Q: A loop tryptophan flanked by two leucines marks this site on the prephenate dehydratase domain of Arabidopsis thaliana chloroplastic arogenate dehydratase/prephenate dehydratase 1.

The target is: RISFQGIPGAYSETAALKAFPNCETVPCEQFEAAFQAVELWLVDKAVLPIENSVGGSIHRNYDLLLRHRLHIVQEVHLPVNHCLLGVPGVKKEDIKCVLSHPQALDQCVNSLNNLGIQRISAKDTATAAQTVSSSGKIDVGAIASVRAANIYGLDILAENIQDDVNNVTRFLILAR

The starting 76-residue minibinder is: GVVPPRRKFASEAEMYREALRELQALMARYAEGFRDEDVEDFREEFLELMLDILGWEADSPPFQRSFDGAVEMLRR

This is the structural model for those sequences.
């Protein structure tokens, strides 16, 4: 079992499955909770994003590493694939606005401006996908992962819409 | 040993997620001023949660490891 911060469809979950394709993943509300699950022997490992090639170091997560007695046992490099998602049957031209995490939106500014799509902040990419799926609104999309599209039953209208082709997130795998 | 838990969950992932959530709430109630005198009361509450959610009995290795970890975290 591998804990991660977020809900199903988060990039952290994708990174866990890339490293351990047959693992069970355990979503946690907070990064601290993902660490504590390992320390309490409830899971075997945690996955933690530490750096993005565009966004830089995730300094809060370095503090967690220092405060907890977990070991880095592996590193995962995940090329970011930001996807434009919509409810089934919707066309890219129908999308008026998209939801996603502010960082994901900032990483897609040129692509979204070229499509004339308004940006709306959400808690995270997977939550944005979940919200779009449950709303059923045909003119609202999400920026999220391929995995989020599959989990929430959304159509992928475009892939790799991040502005920088070299957008990679570095994750650490932690254990006792 | 480990017995069938009293609660039912759609998946093992949800079972461990709920265990973590309830443990965090319990540990938060003991976080300020945790003392050696508190360990017995904390242990009884910890055991009740773990038996109910995970089916971990007091003499099981997973209970013992998890409880020791929880006490260590509270003593930090």

How certain are the answers?

A: Structures and binding effects alike are computed, not measured, and may be mistaken. Each mutant is compared with the best design so far, the parent sequence.

Q: Binder Arg65, in helix 3, lies against that tryptophan, target Trp41. Does Arg65Ile push predicted affinity up or down?

A: Far down. No reliable binding arrangement emerges, so perhaps a short, branched side chain cannot replace arginine against the ring.

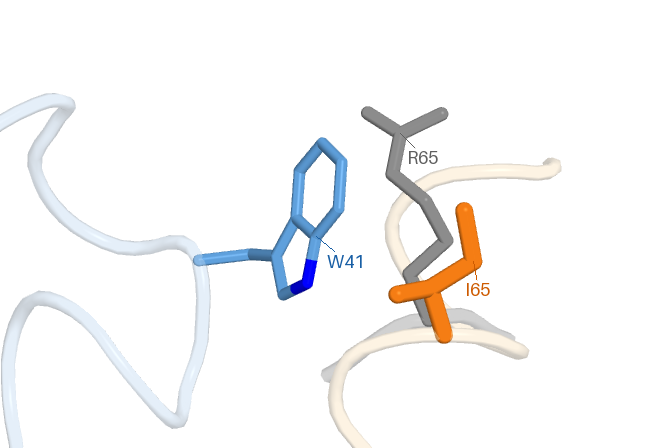
Arg65Ile beside target Trp41, with the old side chain gray, the new one orange and target residues blue. In every panel, a dashed line is a polar contact in that particular model; the text counts only contacts that most of the models share.

Q: Binder Gly69, in helix 3, grazes target Glu39 and Leu40. Is Gly69Ala bad news for binding?

A: No, predicted binding rises slightly, and the change is kept. The added methyl meets target Leu40, and alanine may also steady the helix.

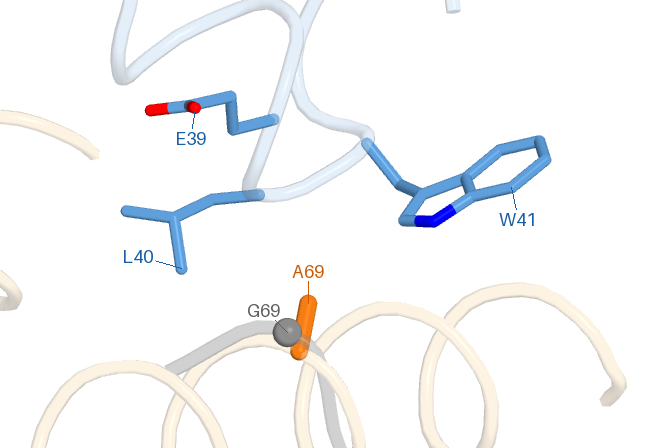
Gly69Ala with target Glu39, Leu40 and Trp41.

Q: Binder Trp56, in a loop, rests on target Leu42. What would you expect Trp56Met to do to binding?

A: Probably weaken it. Methionine finds no lasting contact, suggesting that the broad indole reaches the target better.

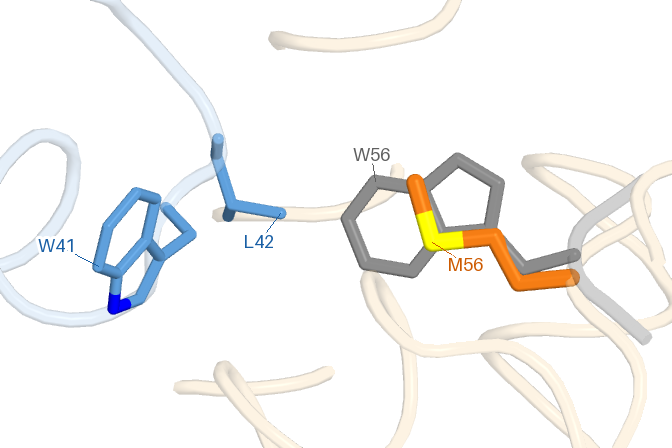
Trp56Met with target Trp41 and Leu42.

Q: Next in that loop, binder Glu57 has no stable target contact. Where does Glu57Asp stand against the parent sequence?

A: About level in the predictions, so it is not kept. Aspartate preserves the charge and likewise stays off the target.

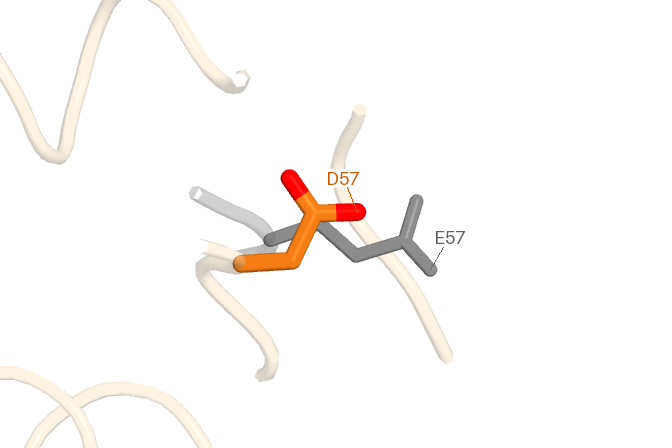
Glu57Asp, with no target residue near enough to draw.

Q: Binder Tyr16, in helix 1, hydrogen-bonds to target Arg1 and touches both it and Leu42. Does Tyr16Phe impair binding?

A: No, predicted binding is left intact, though the change is not adopted. Phenylalanine touches both residues without the hydrogen bond, so the hydroxyl seems dispensable.

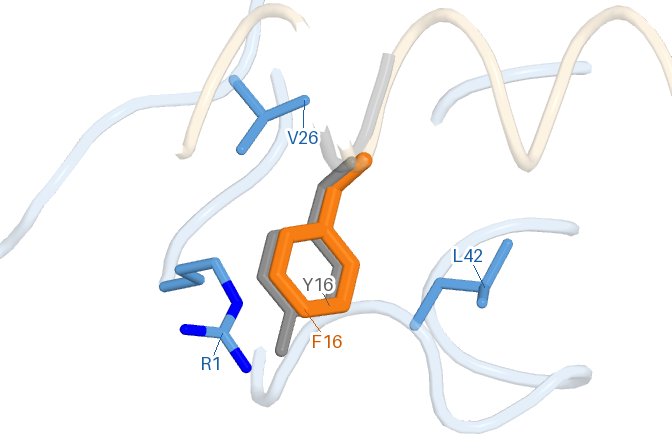
Tyr16Phe with target Arg1, Val26 and Leu42.

Q: Binder Leu20, in helix 1, contacts target Ala33, Ala37 and Leu42. Binder Val39, in helix 2, has no steady partner, and Ser66, in helix 3, hydrogen-bonds to target Leu40's backbone. Which way does Leu20Phe + Val39Ile + Ser66Thr move predicted affinity?

A: Neither way, it seems, and the parent sequence stays. Phe20 also reaches target Cys28, Gln36 and Leu40, Thr66 adds packing against Leu40, and Ile39 remains uninvolved. Binder Tyr16 and Gln24 lose hydrogen bonds, possibly cancelling the gains.

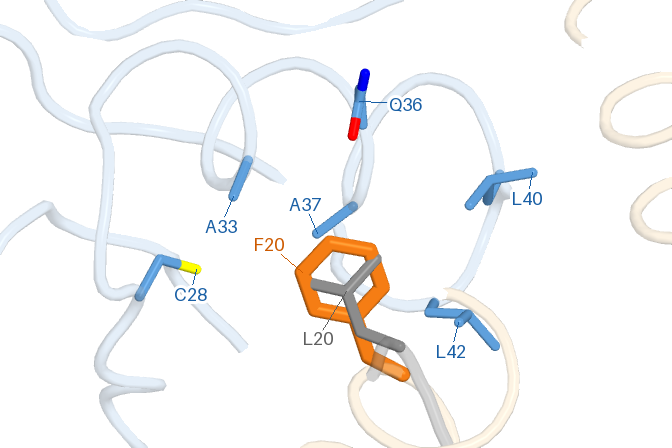
Leu20Phe with target Cys28, Ala33, Gln36, Ala37, Leu40 and Leu42.

Q: Binder Glu12, in helix 1, sits against like-charged target Glu24, while binder Trp56 and Ser66 engage target Leu42 and Leu40. Does Glu12Ser + Trp56Tyr + Ser66Val spell trouble?

A: Yes, predicted binding suffers. Ser12 hydrogen-bonds to target Glu24, but Tyr56 loses contact and Val66 has no hydroxyl for the backbone bond. Either loss could be responsible.

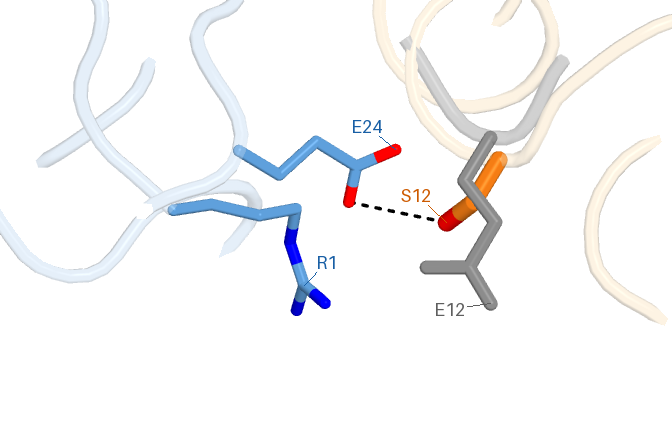
Glu12Ser with target Arg1 and Glu24.

Q: Binder Arg17, in helix 1, brushes target Val26 and Pro27. Binder Leu20 meets target Ala33, Ala37 and Leu42, and binder Arg65 meets target Trp41. What should Arg17Leu + Leu20Phe + Arg65Ile do to binding?

A: Probably weaken it greatly. The binder cannot be placed confidently, and Arg65Ile is the main suspect, having done the same alone.

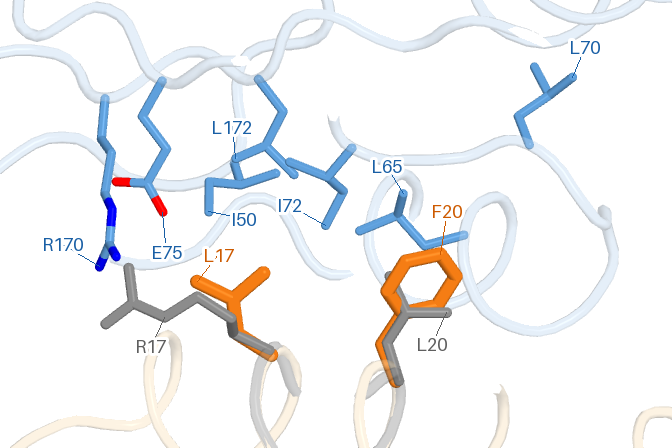
Leu20Phe and Arg17Leu, with the old binder overlaid on the new pose, near target residues including Ile50, Leu65, Leu70 and Ile72.

Q: Back to binder Glu12, beside target Glu24: how does Glu12Arg compare with the parent sequence?

A: Level in predicted binding, so it is set aside. Arginine forms a salt bridge with target Glu24 but approaches positive target Arg1, perhaps trading one repulsion for another.

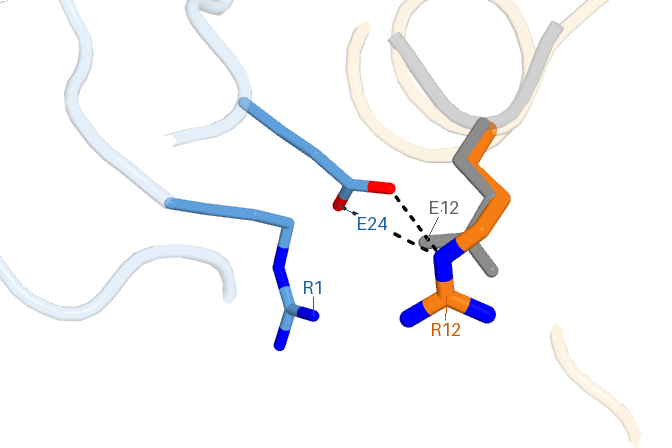
Glu12Arg with target Arg1 and Glu24.

Q: Does Arg65Phe, replacing the binder arginine on target Trp41, impair binding?

A: Yes, predicted binding is badly impaired. Phenylalanine still touches Trp41, though binder Trp56 loses target Leu42. Contact alone seems insufficient, and arginine's positive charge over the ring may be what counts.

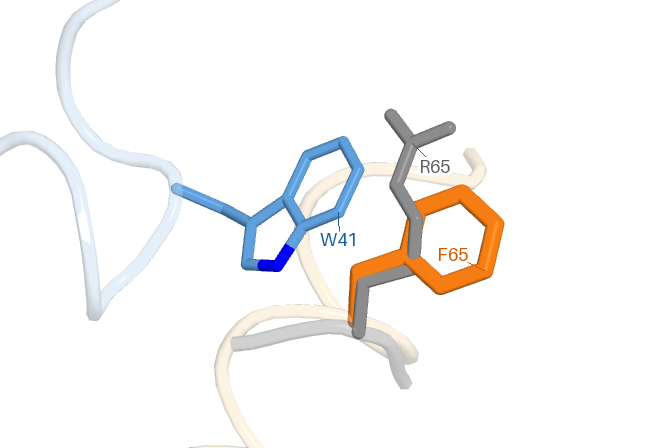
Arg65Phe with target Trp41.

Q: Binder Tyr16 contacts target Arg1 and Leu42. Binder Met73, in helix 3, touches target Gln36 and Leu40, and the binder's terminal Arg76 lies near like-charged target Arg69. Does Tyr16Asp + Met73Arg + Arg76Asp raise or lower predicted affinity?

A: It lowers it sharply, leaving no trustworthy pose. Putting charges at two packing positions is a plausible cause, but no single change can be blamed.

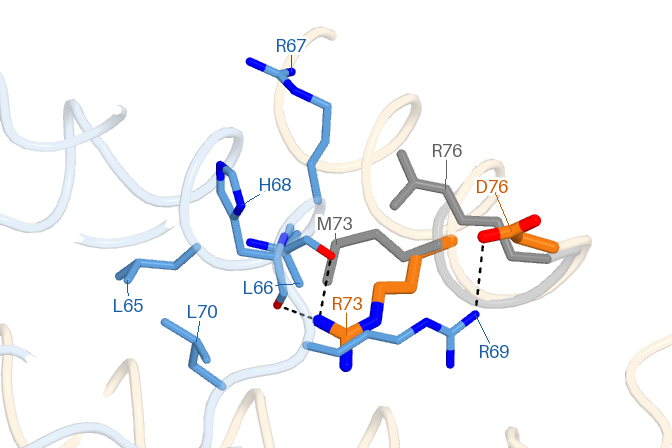
Met73Arg and Arg76Asp, with the old binder overlaid on the new pose, near target Leu65 through Leu70.

Q: Binder Ala19, in helix 1, only just reaches target Leu42. Is Ala19Phe bad for binding?

A: No, predicted binding rises, and this becomes the parent sequence. The ring settles against Leu42, probably filling space beside that hydrophobic side chain. Binder Tyr16 switches its packing toward target Val26 and hydrogen-bonds to target Glu24.

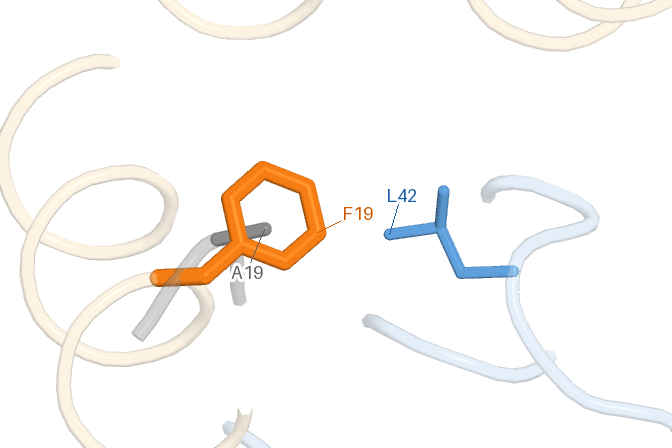
Ala19Phe with target Leu42, the old binder overlaid on the new pose.

Q: Binder Met73 now lies against target Glu39 and Leu40. What do you expect from Met73Ala?

A: Probably much weaker binding. Alanine holds neither contact, apparently being too short to span the gap.

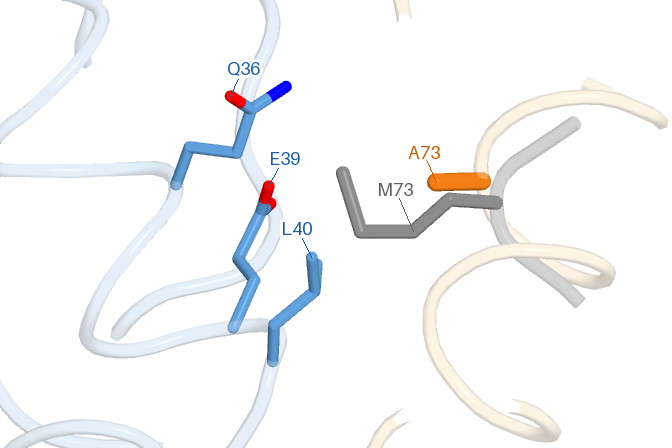
Met73Ala with target Gln36, Glu39 and Leu40.

Q: Binder Tyr16 now hydrogen-bonds to target Arg1 and Glu24 and touches Val26 and Pro27. Binder Ser66 bonds to target Leu40's backbone, and binder Met73 covers target Glu39 and Leu40. Where does Tyr16Trp + Ser66Thr + Met73Leu stand?

A: Ahead of the parent sequence in predicted binding, and all three are kept. Trp16 rests on target Arg1 and Val26 without the hydrogen bonds. Thr66 keeps its bond and nestles against target Leu40 and Leu42, while Leu73 preserves methionine's contacts. Better packing may explain the gain, but no change earns individual credit.

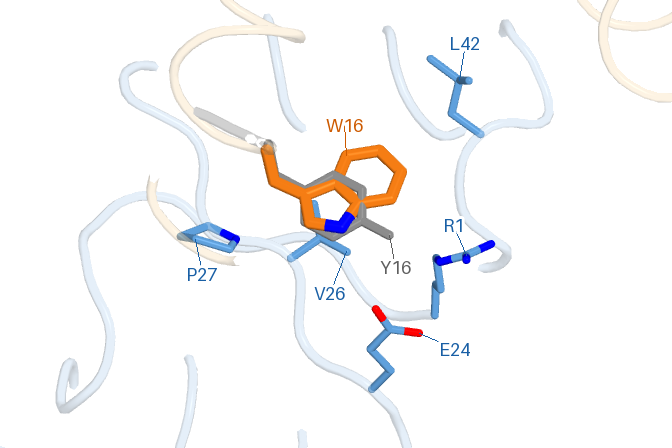
Tyr16Trp with target Arg1, Glu24, Val26, Pro27 and Leu42.

Q: Binder Ala13, in helix 1, touches target Pro8 and Pro27. Does Ala13Ile impair binding?

A: Yes, severely in the predictions. Isoleucine touches both prolines, but binder Arg17 loses target Ile7 and Cys28, including a backbone hydrogen bond. The extra bulk may hold the helix away.

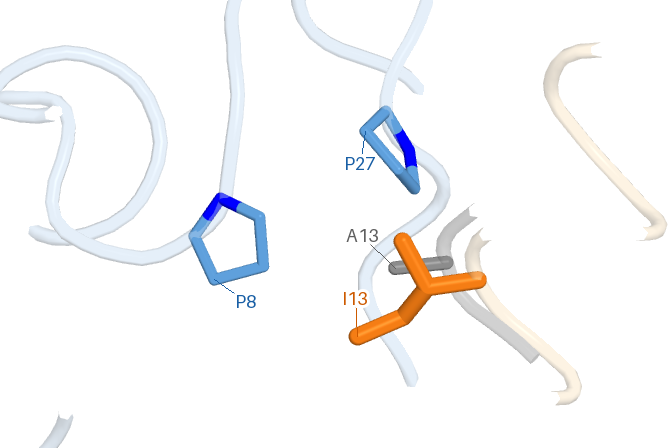
Ala13Ile with target Pro8 and Pro27.

Q: Which design is best overall?

A: The one carrying Tyr16Trp + Ala19Phe + Ser66Thr + Gly69Ala + Met73Leu. It is predicted to bind far better than the start, with a confidently modelled interface.

Its sequence is: GVVPPRRKFASEAEMWREFLRELQALMARYAEGFRDEDVEDFREEFLELMLDILGWEADSPPFQRTFDAAVELLRR

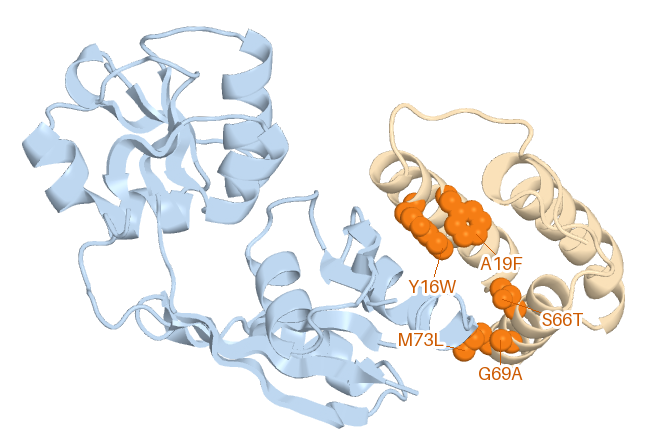
The final complex, target pale blue and binder pale orange, with side chains that differ from the start as orange spheres.

Q: What does this target want from a binder?

A: The predictions favor hydrophobic cover for target Leu40 and Leu42, supplied by binder Phe19, Trp56, Ala69 and a sizeable nonpolar residue, leucine or methionine, at 73. They favor binder Arg65 against target Trp41, a small residue at binder position 13 beside the target's prolines and, less certainly, an aromatic ring at 16 and a hydroxyl at 66 for target Leu40's backbone. In the final model, binder Arg17 also hydrogen-bonds to the backbones of target Gly6 and Cys28, though no mutant isolates its worth.

Reversing the charge at binder position 12 or shortening 57 makes little predicted difference. The predictions argue against replacing Arg65 with a hydrophobic residue, shrinking Trp56, trimming 73 to alanine or crowding 13 with a branched side chain.